# Changing an antibody Fv against HypC, residue by residue

The target is the bacterial hydrogenase isoenzymes formation protein HypC.

Target sequence: MCLALPGEIIKFVDENNALVKFGGSEIQINLSFVENAKVGDYVIAHSGFALSLLDTEEAEKTFSVWREYEESMEG

Starting Fv, numbered sequentially along each chain: VH: EVQLVESGGGLVQPKGSLKLSCAASGFTFSKSAMNWVRQAPGKGLEWVARIYTKKQNYATYYADSVKDRFTISRDDSQSMLYLQMNNLKTEDTAMYYCVRGSTESAGGLHVTVLKYWGQGTLVTVSA VL: DIQMTQSTSSLSASLGDRVTISCRASQDIINYLNWYQQKPDGTVKVLIYYASNLQSGVPSRFSGSGSGTDYSLTISNLEQEDIATYFCQQEYGTILTFGGGTKLEIK

Every structure and outcome here is a computational prediction, not a laboratory measurement.

## VL G93S

VL G93S leaves the predicted hold on HypC about as it is in the template, meaning the best design so far, initially the starting Fv. Glycine and serine at this CDR-L3 position both just graze target K11, so the added hydroxyl appears to find no useful partner. The change is not kept.

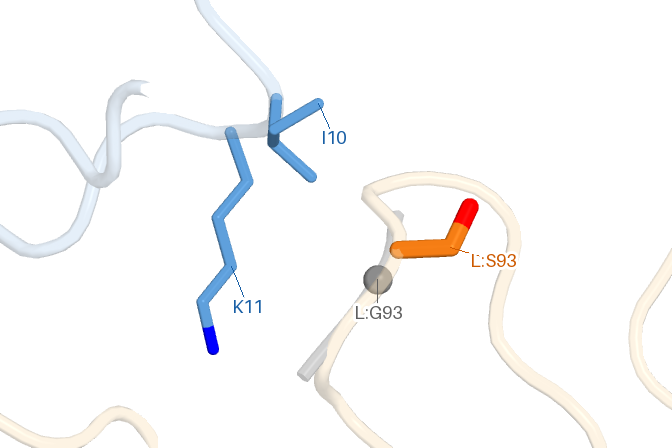
VL G93S beside target I10 and K11, with the old side chain gray, the new one orange and target residues blue. Throughout, dashed lines are the polar contacts of just the one model drawn; a bond that most other predictions lack is treated as absent in the text.

## VL T94D

The VL T94D variant is predicted to associate less readily than the template. Threonine in CDR-L3 rests against target K11 and V39, whereas aspartate keeps only V39 and forms no salt bridge with the lysine. An unpaired charge beside a hydrophobic valine is probably costly, and threonine stays.

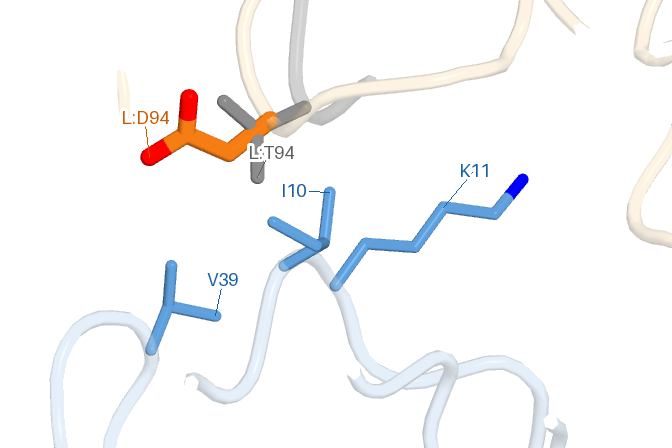
VL T94D with target I10, K11 and V39.

## VH R50P

Checked in silico, VH R50P looks like a downgrade. It removes a CDR-H2 positive charge from beside target K11, which sounds helpful, but proline makes no lasting contact. VL T94 also trades its K11 contact for a hydrogen bond to the target I10 backbone. Proline may distort the local structure enough to outweigh any relief from repulsion, and arginine is retained.

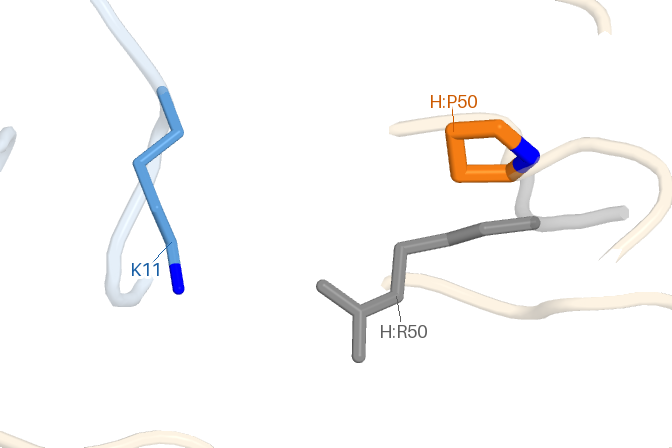
VH R50P with target K11.

## VL E91Y

VL E91Y is worth a look because it impairs predicted binding. This CDR-L3 glutamate holds target K11 through a salt bridge and a backbone hydrogen bond. With tyrosine, the model cannot place the binder reliably, so blaming lost charge or extra bulk is only an inference. Glutamate stays.

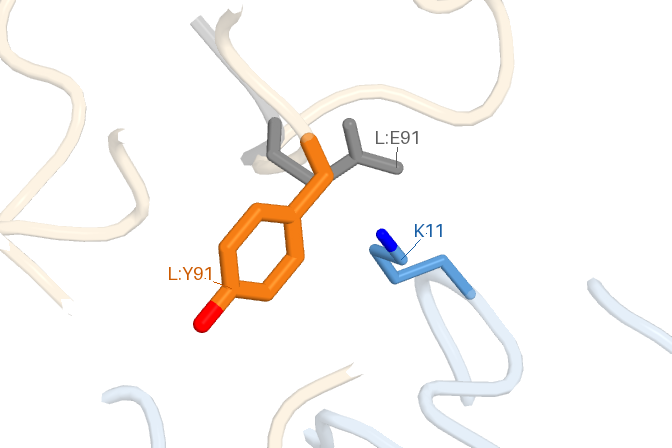
VL E91Y with target K11.

## VL Y32F

The binder with VL Y32F roughly matches the template in the prediction. The CDR-L1 ring still lies against target L19 and now meets K11, but without its hydroxyl it loses the hydrogen bond to Q28. Target K11 also loses both its salt bridge to VL E91 and its unfavorable closeness to VH R50. These effects may cancel, and the template is unchanged.

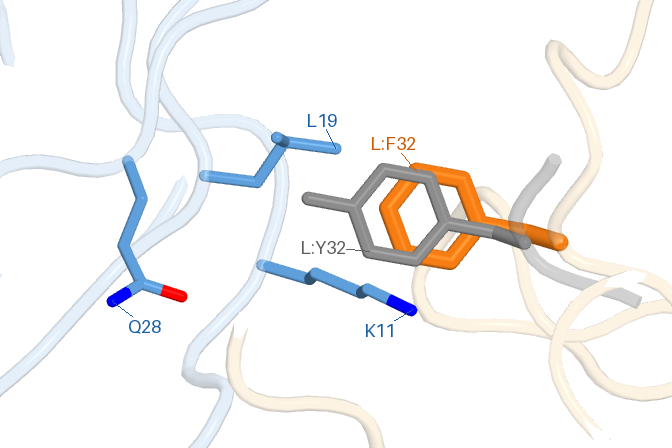
VL Y32F with target K11, L19 and Q28.

## VH L109D

VH L109D leaves the modelled grip much as it was and is not adopted. Aspartate in CDR-H3 touches target Q28 just as leucine does, suggesting that this contact needs no hydrophobic side chain. Elsewhere, target K11 gains contact with VL Y32, loses its VL E91 salt bridge and is no longer close to VH R50.

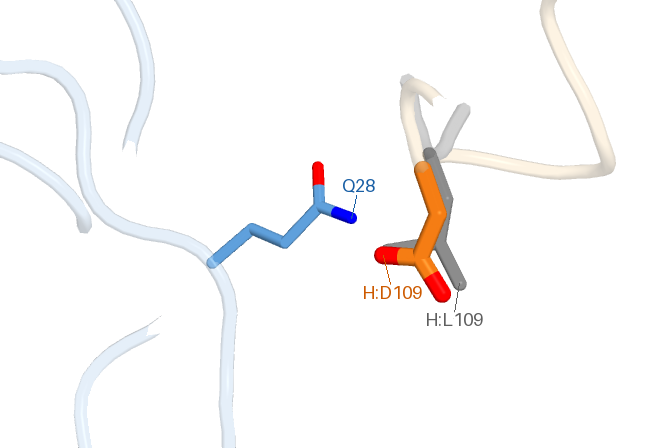
VH L109D with target Q28.

## VL G93I

The VL G93I variant is expected to associate about as readily as the template. Where glycine grazes target K11, isoleucine makes a hydrophobic contact with I10. VH Y61 adds a hydrogen bond to the target V39 backbone, and VL Y32 meets target K11. The contacts do not explain why this brings no gain. Glycine remains.

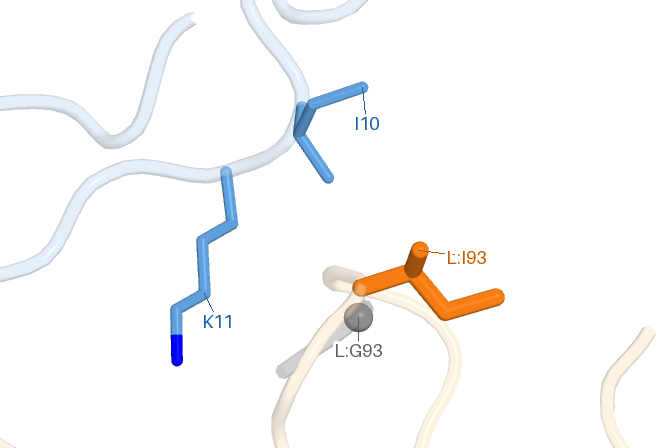
VL G93I with target I10 and K11.

## VH H110S

In silico, VH H110S looks like a wash. Serine gives up histidine's hydrogen bond to target D14 and its contact with N17, but preserves the backbone hydrogen bond to Q28. The main chain may matter more than the side chain at this CDR-H3 position. The template keeps histidine.

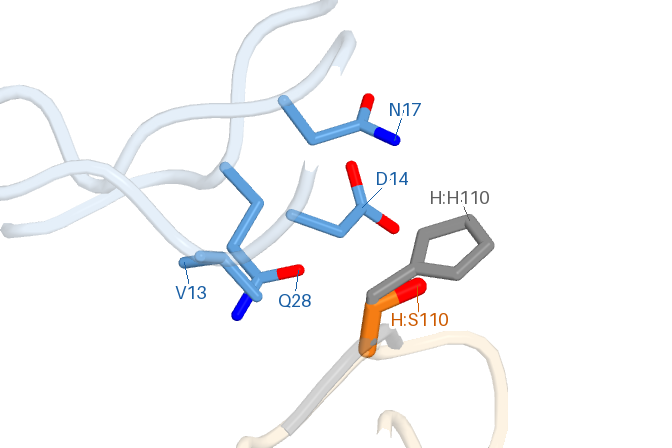
VH H110S with target V13, D14, N17 and Q28.

## VL Y32D

VL Y32D hardly moves predicted binding. Tyrosine's contacts with target L19 and Q28 give way to a salt bridge with K11. Meanwhile, VL E91 loses its own bridge to that lysine, and VL I30 parts from target E26. The new acid seems to replace a charge pair instead of adding one, and it is not kept.

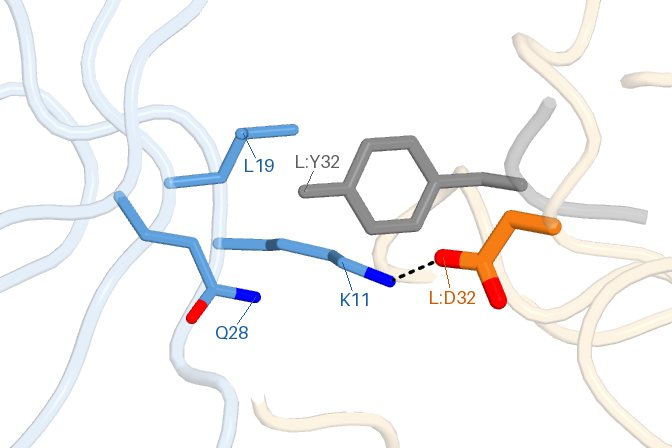
VL Y32D with target K11, L19 and Q28.

## VH L109N

The binder with VH L109N is computed to be about level with the template. Asparagine sits against target Q28, as leucine and aspartate do. Side chains of similar size seem interchangeable here, whether hydrophobic, charged or polar. Leucine stays.

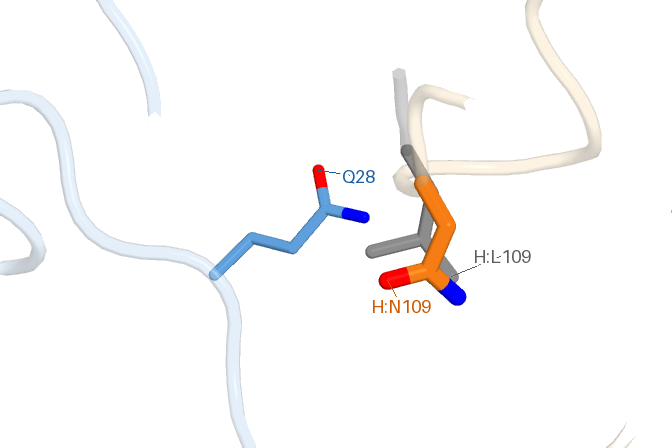
VH L109N with target Q28.

## VL L96P

VL L96P leaves the predicted hold essentially unchanged and is set aside. Neither residue at this CDR-L3 position makes consistent contact with HypC. Nearby, VL T94 swaps its contact with target K11 for a hydrogen bond to the I10 backbone, apparently an even trade.

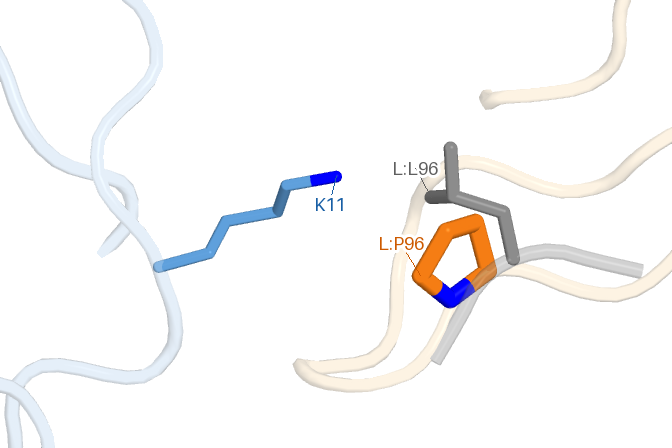
VL L96P with target K11.

## VL I30L

The VL I30L variant associates about as readily as the template in the model. Both isomers lean on target E26 from CDR-L1. VH K55 gains a hydrogen bond to the target L31 backbone, perhaps offset by VH Y61 and VL T94 losing touch with target V39. Isoleucine is retained.

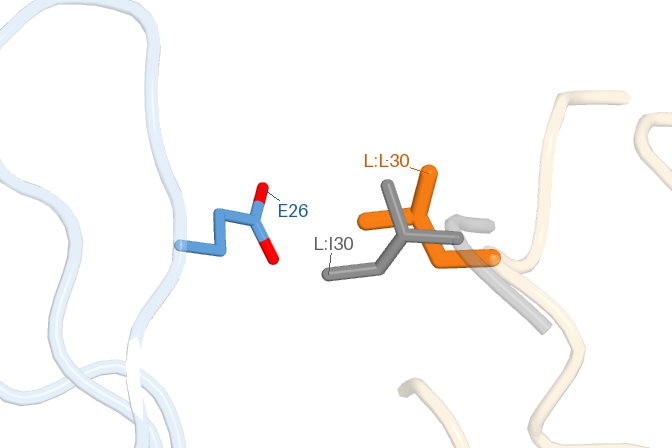
VL I30L with target E26.

## VH Y52P

Checked computationally, VH Y52P looks like a step down. The CDR-H2 tyrosine both lies against target F12 and hydrogen-bonds to its backbone. The proline variant gives no trustworthy binding geometry to inspect, but losing the ring and constraining the loop are plausible causes. Tyrosine stays.

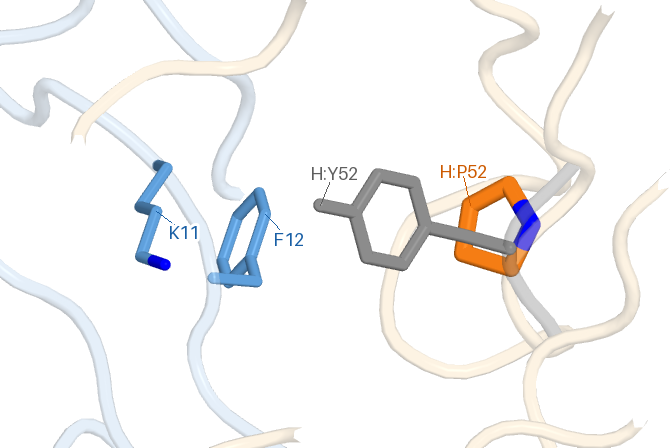
VH Y52P with target K11 and F12.

## VL T94N

VL T94N is worth a look because it improves predicted binding. Asparagine gives up threonine's contact with target V39 but hydrogen-bonds to the I10 backbone while staying against K11. Its amide can donate a hydrogen bond, which aspartate's carboxylate cannot, and that may be why it suits this strand.

Elsewhere, VH N57 gains a hydrogen bond to the target A37 backbone, and VL E91 settles against target K11. This variant becomes the template.

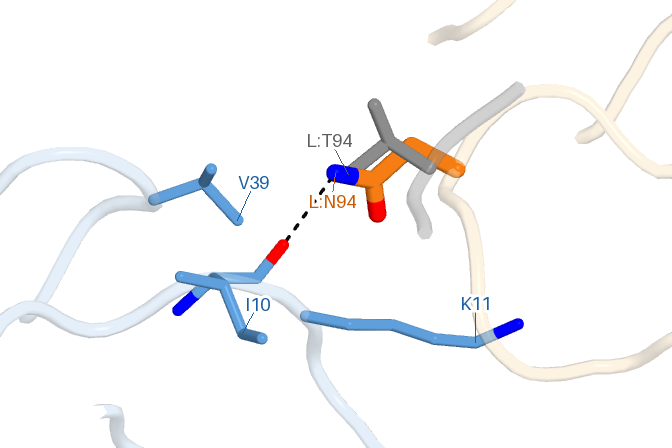
VL T94N with target I10, K11 and V39.

## VH T112A

The binder with VH T112A is predicted to outbind the template. Locally that is surprising, since the CDR-H3 threonine hydrogen-bonds to the target V13 backbone and alanine only brushes that residue. However, VH K31 and VH T53 now reach target E15, the latter with a hydrogen bond. The smaller side chain may let VH seat differently. The change is carried forward alongside VL T94N.

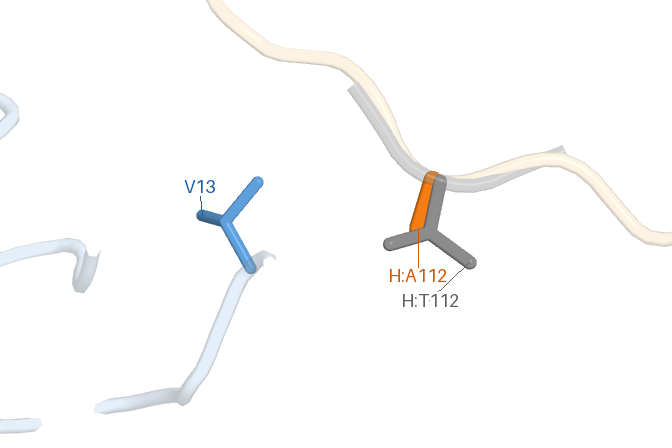
VH T112A with target V13.

## VL N94V

VL N94V leaves the modelled hold looser than the template's. Valine touches target K11 and V39, but its side chain cannot hydrogen-bond to I10. The bonds from VH N57 to target A37 and from VL G93 to target K11 also disappear. Hydrophobic contact seems a poor substitute for this polar network, so asparagine stays.

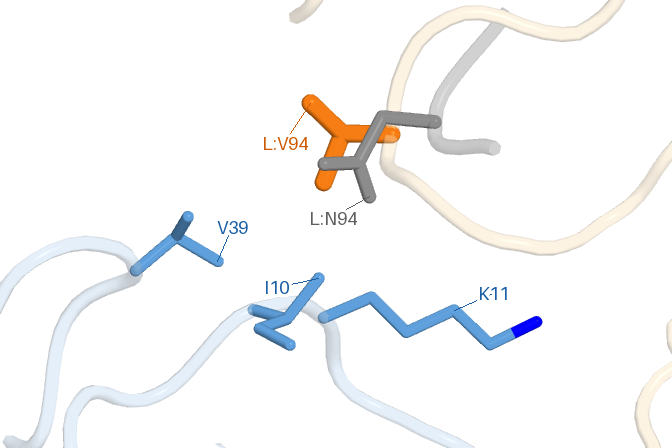
VL N94V with target I10, K11 and V39.

## VH H110Y

The VH H110Y variant is predicted to associate about as readily as the template. Tyrosine reproduces histidine's contact with target N17 and its backbone hydrogen bond to Q28, while VH K55 gains a bond to target N16. As with serine, side-chain identity appears to matter little, and histidine remains.

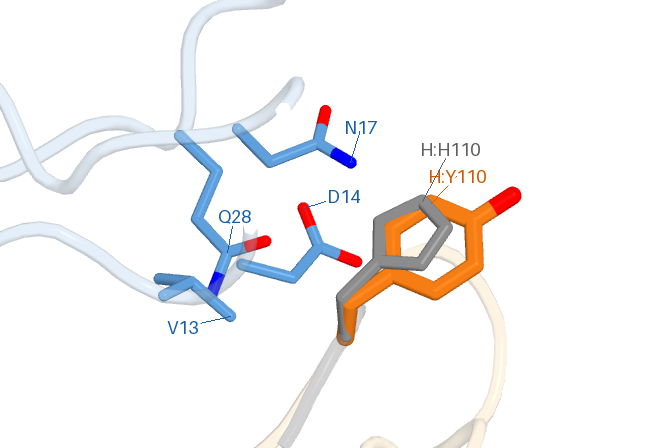
VH H110Y with target V13, D14, N17 and Q28.

## VH Q56N

Checked in silico, VH Q56N looks like an upgrade. The shorter CDR-H2 amide stays against target F12, adds contact with E15 and moves its hydrogen bond from the backbone of D14 to that of E15. VH K55 gains bonds to the backbone of target L31 and V34, although VH T53 lets go of target E15. The shorter reach may fit the loop more snugly to HypC, and the change is kept.

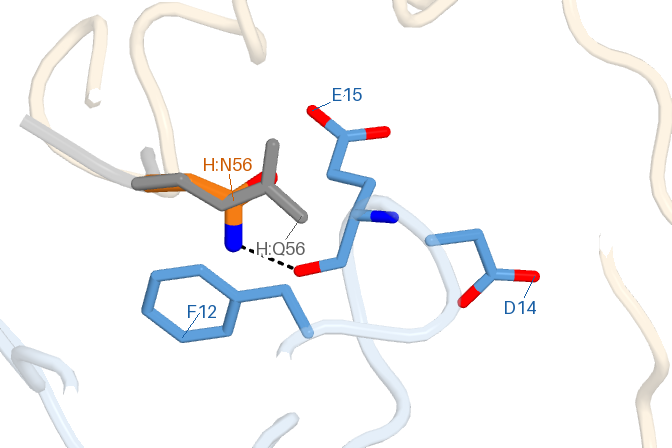
VH Q56N with target F12, D14 and E15.

## VL T94N + VH T112A + VH Q56N

The best design combines these three changes. It is predicted to bind far better than the starting Fv, with moderate confidence in the modelled interface.

Final sequence: VH: EVQLVESGGGLVQPKGSLKLSCAASGFTFSKSAMNWVRQAPGKGLEWVARIYTKKNNYATYYADSVKDRFTISRDDSQSMLYLQMNNLKTEDTAMYYCVRGSTESAGGLHVAVLKYWGQGTLVTVSA VL: DIQMTQSTSSLSASLGDRVTISCRASQDIINYLNWYQQKPDGTVKVLIYYASNLQSGVPSRFSGSGSGTDYSLTISNLEQEDIATYFCQQEYGNILTFGGGTKLEIK

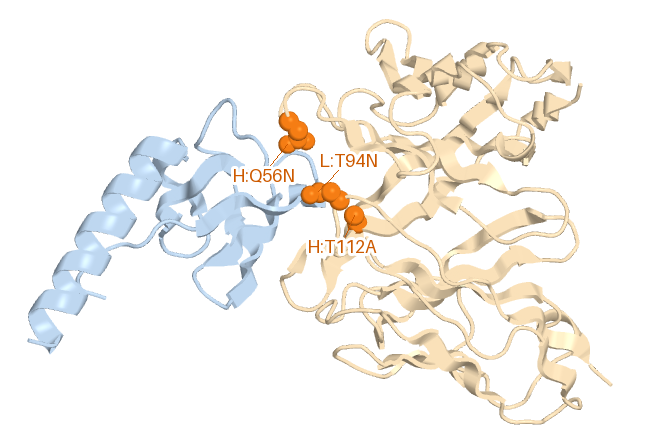
The whole final complex, with HypC pale blue, the Fv pale orange and the side chains that differ from the start as orange spheres.

## What HypC wants from a binder

The predictions favor hydrogen bonds to the target's backbone, supported by close contact around target K11 and F12. In CDR-H2, that means tyrosine at VH 52 and a short amide at VH 56, with VH K55 and VH N57 reaching further backbone groups. In CDR-L3, it means glutamate at VL 91 to pair with target K11 and asparagine at VL 94 to bond to target I10. At VH 112, small alanine is preferred to threonine.

VL 30, 32, 93 and 96 and VH 109 and 110 tolerate the changes tried without predicted gain. The models argue against proline at VH 50 or 52, tyrosine at VL 91, and aspartate or valine at VL 94. They also give no reward for the extra acids tried near target K11.